Interviewer: The target is a TIGR04222 domain-containing membrane protein from Actinomadura, possibly just one domain of it.

Its sequence is MDLYETAYLCGGRDRVALVALVRAAGEGRIAIAPARHRVTAGSPASGAAPDPVEAAVLAALPATGALLGELRRRVARSDAVADVRRGLAAQGLLLGGFRTPRGRRRRAELDPGTPPERVAVLGEPGIADERLRRIFTTPDPDLAAVRWLRRHPVADGRDRGGLYSPSDGGASGYDGGGGGSGSGGGGW

The starting minibinder, of 68 residues, is PLSVPEEYRYYRRPFRNRLRDLKRSPDGSERTQRQIEVLEEILREMQAAYRNGTLPSYIAILLAEDQQ

Modelled complex:
Amino acid sequence: MDLYETAYLCGGRDRVALVALVRAAGEGRIAIAPARHRVTAGSPASGAAPDPVEAAVLAALPATGALLGELRRRVARSDAVADVRRGLAAQGLLLGGFRTPRGRRRRAELDPGTPPERVAVLGEPGIADERLRRIFTTPDPDLAAVRWLRRHPVADGRDRGGLYSPSDGGASGYDGGGGGSGSGGGGW
Amino acid sequence: PLSVPEEYRYYRRPFRNRLRDLKRSPDGSERTQRQIEVLEEILREMQAAYRNGTLPSYIAILLAEDQQ
């Protein structure tokens, strides 16, 4: 069995997504903000092609990023993960989404030797990097903090310091006419 | 449209004020502690984006997250 077949046999489609996300993060293909769990595309040091499930991670990732849990769910439902399931079914290890007796024996015999194999077999406890393990074992945050932008008067249209200068005809409305905003320069 | 220094001061302020308020009256809950961590991370990332000239892109990402 390959890595992702091992992951699927041990924890289903979610485990496959976990293994691919942990690998992509370690290879620099994605970056994960530790507290807010925003996932963005990274710049990998290696030019190696992503594996098929890593490619599904990158394909599911919007240009603006995604929340880790939503990305994980998208990858778990991807065609790449469905292909892993079909491979296990063709080997007689799965039937109708359940492990066969042969599949249960194969899972019981697994002895993970590499870091990715430990994640495949054990899940989040198998993640070697403590920072990354903490990210994946912590629920996604409530994004209320970013929603504070809507409650501020920037876009209200009637705030004297927050908006455009329609009468000035220039992109410099805040630069030239924004006297209130200039008072904060340099100070914290 | 705001200049980049004005944009930084404008978008930084509500997060800093919220963080201060949460720290001043902590209720000890995991939810509040998690909000503190998120706000601290946003403020660090925003400052880094300002210093390296990528603040407009960072603000666009924050606004896009709010639309989800």
């Amino acid at each position: 069995m390959d890595l992702y077949e091992t992951a699927y046999l041990c924890g289903g489609r979610d485990r496959v997504a976990l293994v691919a996300l942990v690998r992509a993060a370690g290879e620099g293909r994605i970056a994960i903000a530790p507290a807010r769990h925003r996932v963005t595309a990274g710049s990998p040091a290696s030019g190696a092609a992503p594996d098929p499930v890593e490619a599904a991670v990158l394909a599911a990732l919007p240009a603006t990023g995604a929340l880790l849990g939503e990305l994980r769910r998208r990858v778990a439902r991807s065609d790449a993960v469905a292909d892993v399931r079909r491979g296990l079914a063709a080997q007689g290890l799965l039937l109708g989404g359940f492990r066969t007796p042969r599949g249960r024996r194969r899972r019981a015999e697994l002895d993970p030797g590499t870091p990715p194999e430990r994640v495949a077999v054990l899940g989040e406890p198998g993640i070697a990097d403590e920072r990354l393990r903490r990210i994946f074992t912590t629920p996604d945050p409530d994004l209320a903090a970013v929603r504070w932008l809507r409650r501020h008067p920037v876009a209200d249209g009637r705030d004297r310091g927050g908006l455009y200068s329609p009468s000035d005809g220039g992109a410099s409305g805040y630069d030239g006419g924004g006297g209130g905003s200039g008072s904060g320069g340099g100070g914290w | 449209p705001l200049s980049v220094p004005e944009e930084y001061r404008y978008y930084r302020r509500p997060f800093r004020n919220r963080l201060r308020d949460l720290k001043r009256s902590p209720d000890g809950s995991e939810r509040t502690q998690r909000q503190i961590e998120v706000l601290e991370e946003i403020l660090r990332e925003m400052q880094a984006a300002y210093r390296n000239g990528t603040l407009p892109s960072y603000i666009a990402i924050l606004l896009a997250e709010d639309q989800q």

Where does it sit?

Designer: Binder helix 2 lies against the target's A33–H37 segment and the loop around P141. Helices 1 and 3 meet the target helix containing A145–L149, and helix 3 also reaches target R36. Plausible as they may be, all structures and binding effects here are predictions, not measurements.

Interviewer: True or false: E65->D/D66->A would cost the binder some binding.

Designer: False; predicted binding is retained, but with no gain the starting design stays. In helix 3, the shorter D65 keeps the salt bridge to target R36 and adds one to R38. A66 gives up a hydrogen bond to the backbone of target R147 and rests against V146 and R147. These changes may offset each other.

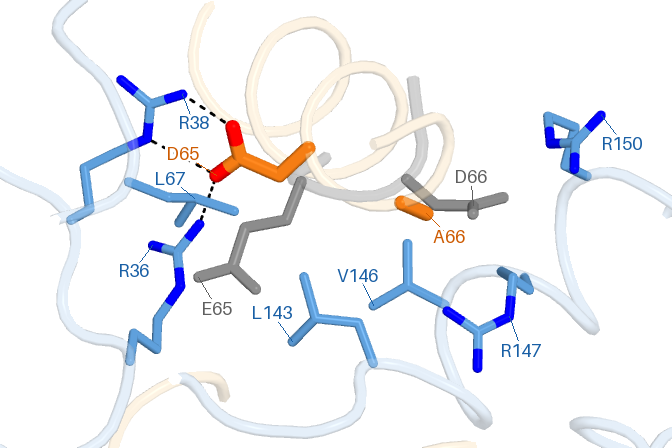
E65->D/D66->A near target R36, R38 and R147, with old side chains gray, new ones orange and target residues blue. Throughout, dashed lines are the polar contacts of just the one model drawn; the text goes by what most predictions agree on, which may be fewer bonds.

Interviewer: I'm deciding whether to order R34->M/E41->M. Does it bind better or worse?

Designer: Far worse, by prediction, with no reliable placement on the target. In helix 2, R34 hydrogen-bonds to target H37 and the backbone of A35 and P139, while E41 bonds to the backbone of A35 and R36. Methionine probably cannot sustain this polar network.

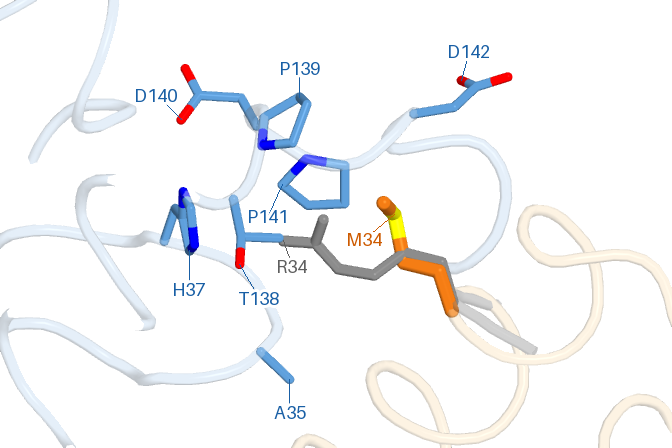
R34->M, overlaid on the earlier pose, near target A35, H37 and P139.

Interviewer: Claim: P1->S/D66->A and the starting design bind about equally.

Designer: False; this mutant is predicted to bind better and becomes the best design so far. Position 1 makes no lasting contact either way. As the binder shifts, A66 nestles against target V146 and L149, and the backbones of A66 and Q68 hydrogen-bond to target R150. Alanine plausibly suits that nonpolar patch better than aspartate, though neither replacement is tested alone.

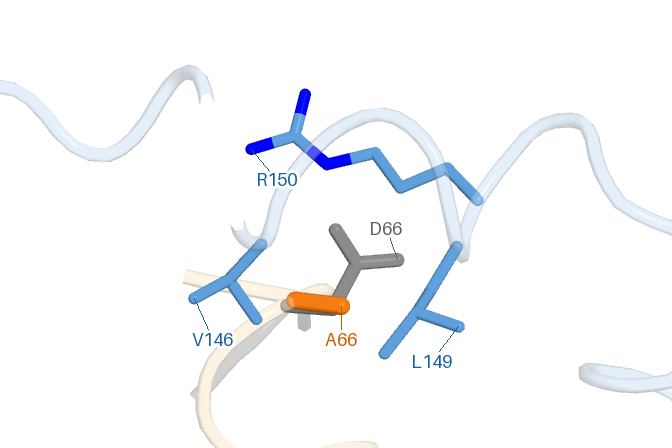
D66->A beside target V146, L149 and R150.

Interviewer: Imagine the best design so far with L22->A/Q68->E. How would its affinity compare?

Designer: Predicted affinity is far lower, and no convincing arrangement emerges. Terminal Q68 hydrogen-bonds to target R38 and R150, so glutamate might seem attractive. L22, in helix 1, has no stable target contact but could support the binder's fold. The contacts don't settle the cause.

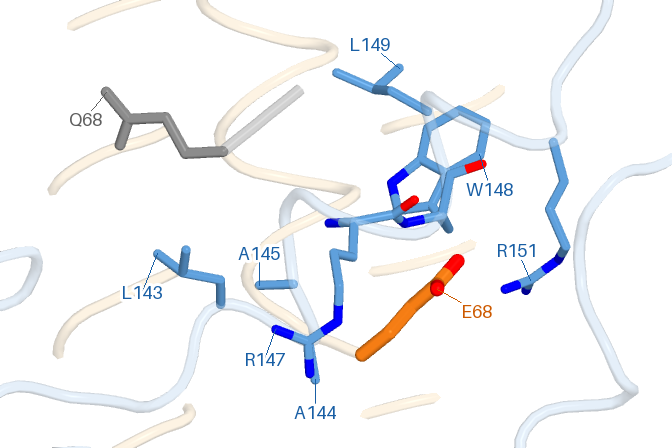
Q68->E, overlaid on the earlier pose, near target R147 and L149.

Interviewer: True or false: Y11->Q/F15->L/Q67->D would weaken binding.

Designer: True, the predicted loss is large, and the binder sits differently. In helix 1, Y11 lies against target V154, a contact glutamine loses, while L15 still meets L149. D67 turns a faint contact with target R150 into a salt bridge, but that may not make up for removing two aromatic rings.

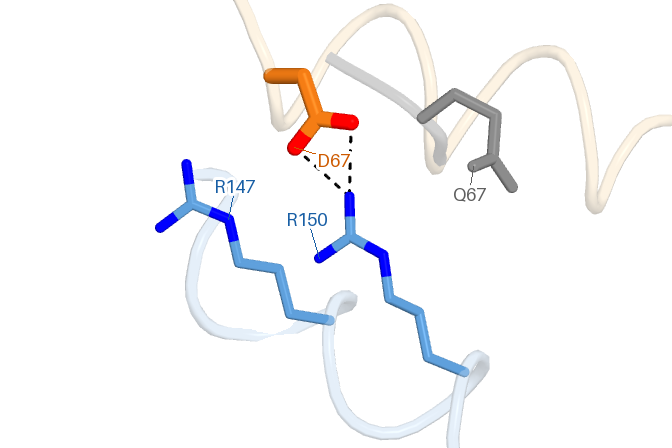
Q67->D beside target R147 and R150.

Interviewer: Should I expect better or worse binding if I order L22->M/R31->G?

Designer: Much worse, in the prediction. Position 22 stays off the target, and glycine removes R31's light touch on target D142. The binder shifts, losing contacts with target H152, T64 and L149 while gaining others. Glycine may destabilize helix 2, although replacing L22 could also matter.

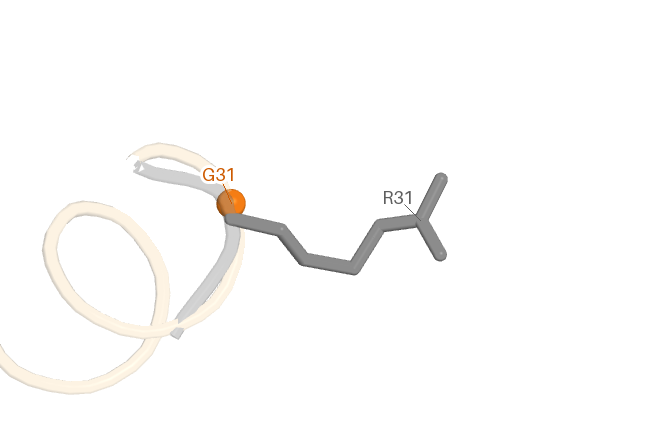
R31->G, with no target residue close enough to draw.

Interviewer: Claim: R34->L/E65->S binds about as well as the best design so far.

Designer: False; it is predicted to bind far worse and finds no dependable position. Leucine cannot make R34's hydrogen bonds, and serine lacks the charge that pairs E65 with target R36 and R38. Two likely anchors go at once.

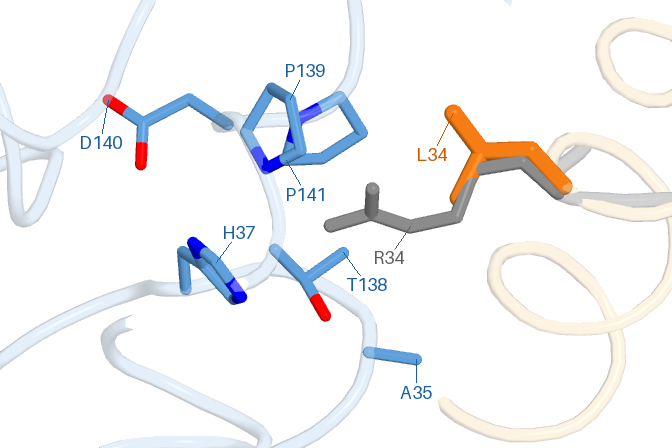
R34->L, overlaid on the earlier pose, near target H37 and P139.

Interviewer: Picture R34->N/E41->M/Q68->I. Where would its affinity stand?

Designer: Far lower, as computed, with its placement unresolved. Asparagine is polar but probably too short to span target A35, H37 and P139 as arginine does. The side chains of M41 and I68 also cannot reproduce the hydrogen bonds of E41 and Q68, so the blame cannot be divided.

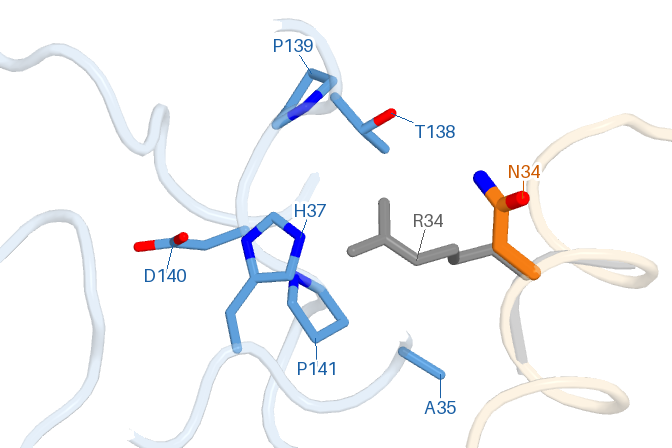
R34->N, overlaid on the earlier pose, near target A35, H37 and P139.

Interviewer: True or false: R18->L/I42->S would cost some binding.

Designer: True, predicted binding falls sharply. In helix 1, L18 only grazes target A145, where R18 has no regular contact. In helix 2, serine swaps I42's packing against target R36 for a hydrogen bond, and binder R34 loses its hold on H37 and P141. The long side chain of R36 may need nonpolar support.

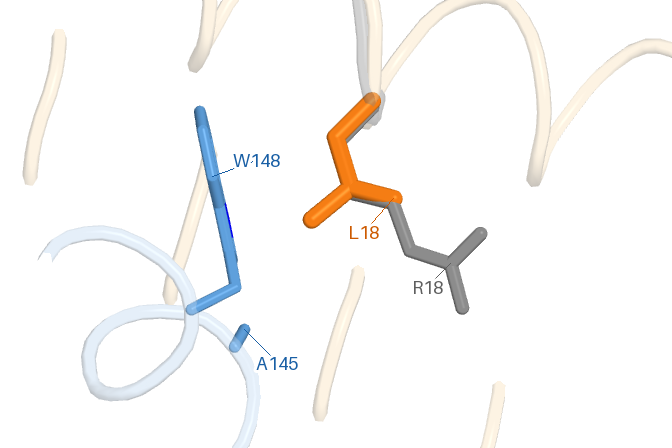
R18->L near target A145 and W148.

Interviewer: I'm considering ordering Y58->D/I61->Q. Better or worse?

Designer: Worse; predicted binding drops, and the binder adopts another orientation. In helix 3, D58 replaces tyrosine's hydrogen bond to target R36 with a salt bridge and touches R38. Q61 loses isoleucine's slight contact with target T64. An extra charge pair apparently doesn't guarantee a better fit.

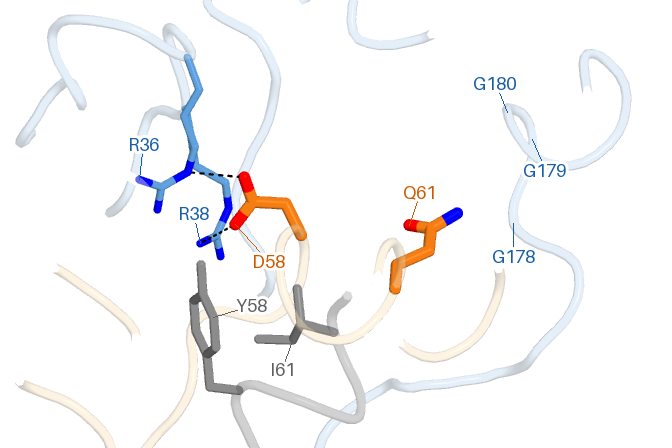
Y58->D/I61->Q near target R36 and R38.

Interviewer: Claim: R18->E/E65->D leaves binding about equal.

Designer: False; the modelled binding is far worse. D65 keeps both salt bridges but no longer packs against target R38, and the binder's tail loses contacts with target L149 and R150. E65->D is tolerated in the first mutant, so the charge reversal at 18 may contribute, although neither residue there holds the target.

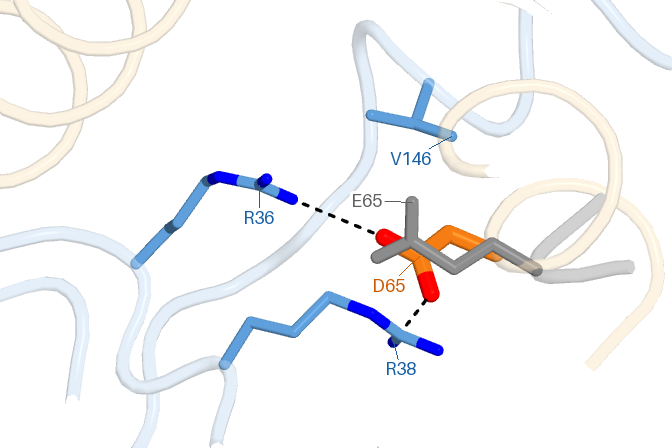
E65->D beside target R36, R38 and V146.

Interviewer: Imagine Y11->F/D21->A/L39->R. How would affinity compare?

Designer: Predicted affinity is comparable, so the best design so far stays. F11 keeps tyrosine's contact with target V154 and adds W148 and L149, suggesting the hydroxyl is dispensable. Position 21 remains away from the target, and R39, in helix 2, leans on target A145 as leucine does.

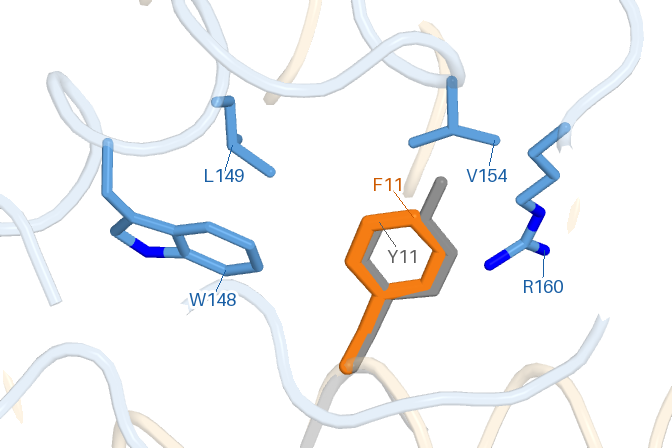
Y11->F among target W148, L149 and V154.

Interviewer: True or false: R31->Y/V38->I would reduce binding.

Designer: False; it gains predicted binding and becomes the best design so far. Where R31 only brushes target D142, tyrosine both packs against it and hydrogen-bonds to it. I38 meets the same target residues as valine, A35, R36 and P141, perhaps filling the space better. Binder Q35 gains a hydrogen bond to the backbone of target A145, and E41 a salt bridge to R36. Either replacement could be responsible.

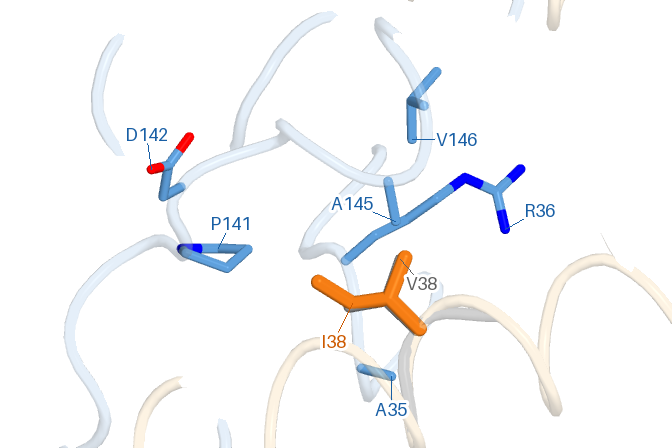
V38->I beside target A35, R36 and P141.

Interviewer: If I order P14->G/Q35->A, is binding better or worse?

Designer: Worse, by prediction. P14, in helix 1, skims target W148 and L149, while glycine skims only W148. Alanine removes Q35's hydrogen bonds to the backbone of target D142 and A145. Binder Y31 and R34 also lose bonds to D142 and H37, so Q35 may help position helix 2.

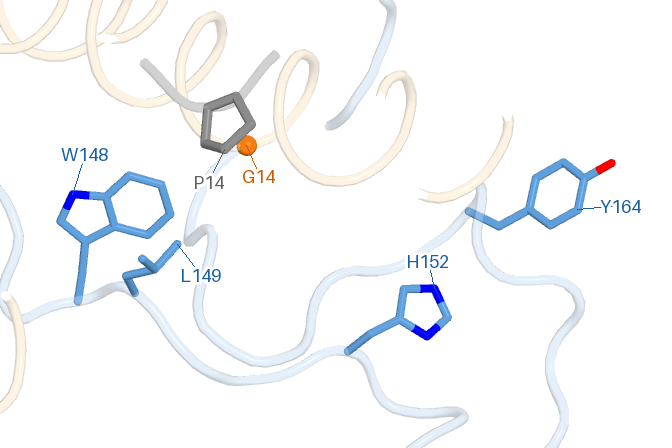
P14->G near target W148 and L149.

Interviewer: Claim: E30->A/P56->Q/L63->Q binds about as well as the best design so far.

Designer: False; it is predicted to bind better and takes over. The contacts don't explain why. Positions 30 and 56 stay clear of the target, and Q63 has less contact with target L149 than leucine does. Binder F15 gains target V146, while Y11 loses V154. Removing a proline might steady helix 3, but that is conjecture.

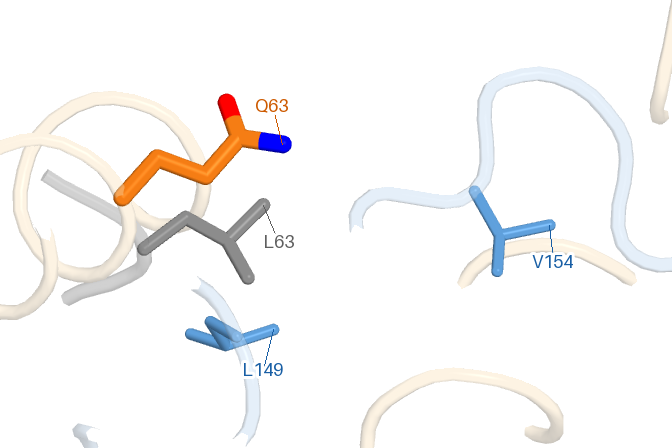
L63->Q near target L149 and V154.

Interviewer: Suppose it also carries L2->M/Y10->F/E65->D. What happens to affinity?

Designer: The computed affinity is far lower. Near the binder's N-terminus, M2 loses a faint contact with target G157, and F10 brushes H152 instead of R160 and Y164. D65 keeps its salt bridges and adds packing on target L143 and V146, but binder A66 leaves L149. These small changes don't clearly account for such a drop.

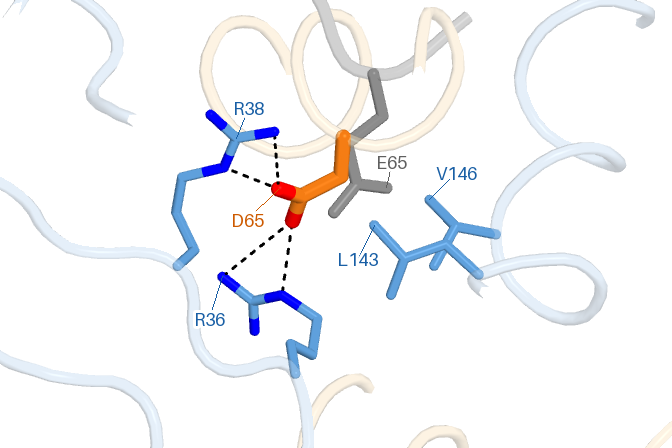
E65->D among target R36, R38, L143 and V146.

Interviewer: True or false: R9->K/E41->V/I42->L would cost binding.

Designer: True, the predicted loss is large, with no trustworthy binding arrangement. R9 has no persistent target contact, and leucine changes the shape that I42 presents to target R36. Valine seems the likeliest cause, since it can form neither E41's bonds to the backbone of target A35 and R36 nor its salt bridge to R36.

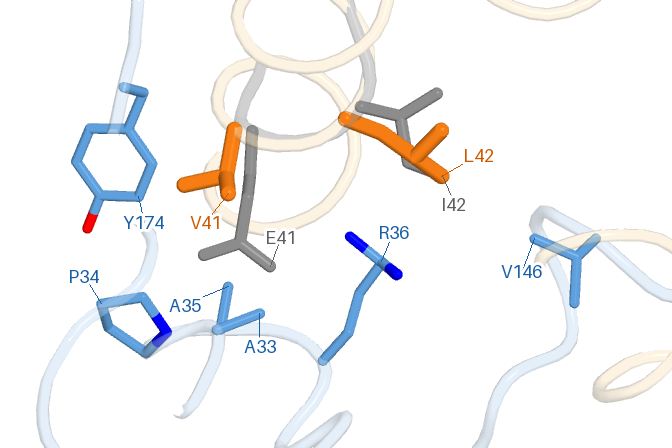
E41->V/I42->L, overlaid on the earlier pose, near target A35 and R36.

Interviewer: Which design comes out best overall?

Designer: The one carrying P1->S/E30->A/R31->Y/V38->I/P56->Q/L63->Q/D66->A. It is predicted to bind far better than the start, with a confidently modelled interface.

Its sequence is SLSVPEEYRYYRRPFRNRLRDLKRSPDGSAYTQRQIEILEEILREMQAAYRNGTLQSYIAILQAEAQQ

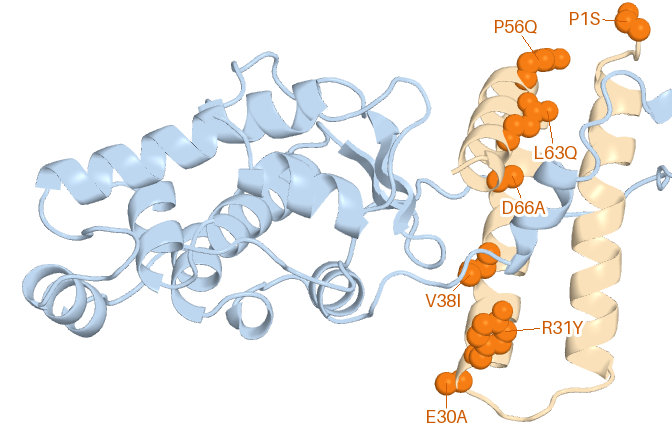
The final complex, with the target pale blue, the binder pale orange and changed side chains as orange spheres.

Interviewer: What does this target want from a binder?

Designer: The predictions favor surrounding target R36 with acidic E41, E45 and E65, a hydrogen bond from Y58, and nonpolar packing from I38 and I42. They favor a long hydrogen-bond donor, R34, reaching target A35, H37 and P139, with Y31 and Q35 engaging D142. Against the nonpolar face formed by target V146, W148 and L149, they favor aromatic rings at binder positions 11 and 15 and a small alanine at 66.

They argue against replacing R34 or E41, since every such mutant loses a credible binding position, and against introducing glycine into the helices or relying on new salt bridges alone. Binder L22 and R18 also deserve caution despite lacking steady target contacts. Because replacements always come in groups, each preference remains an inference.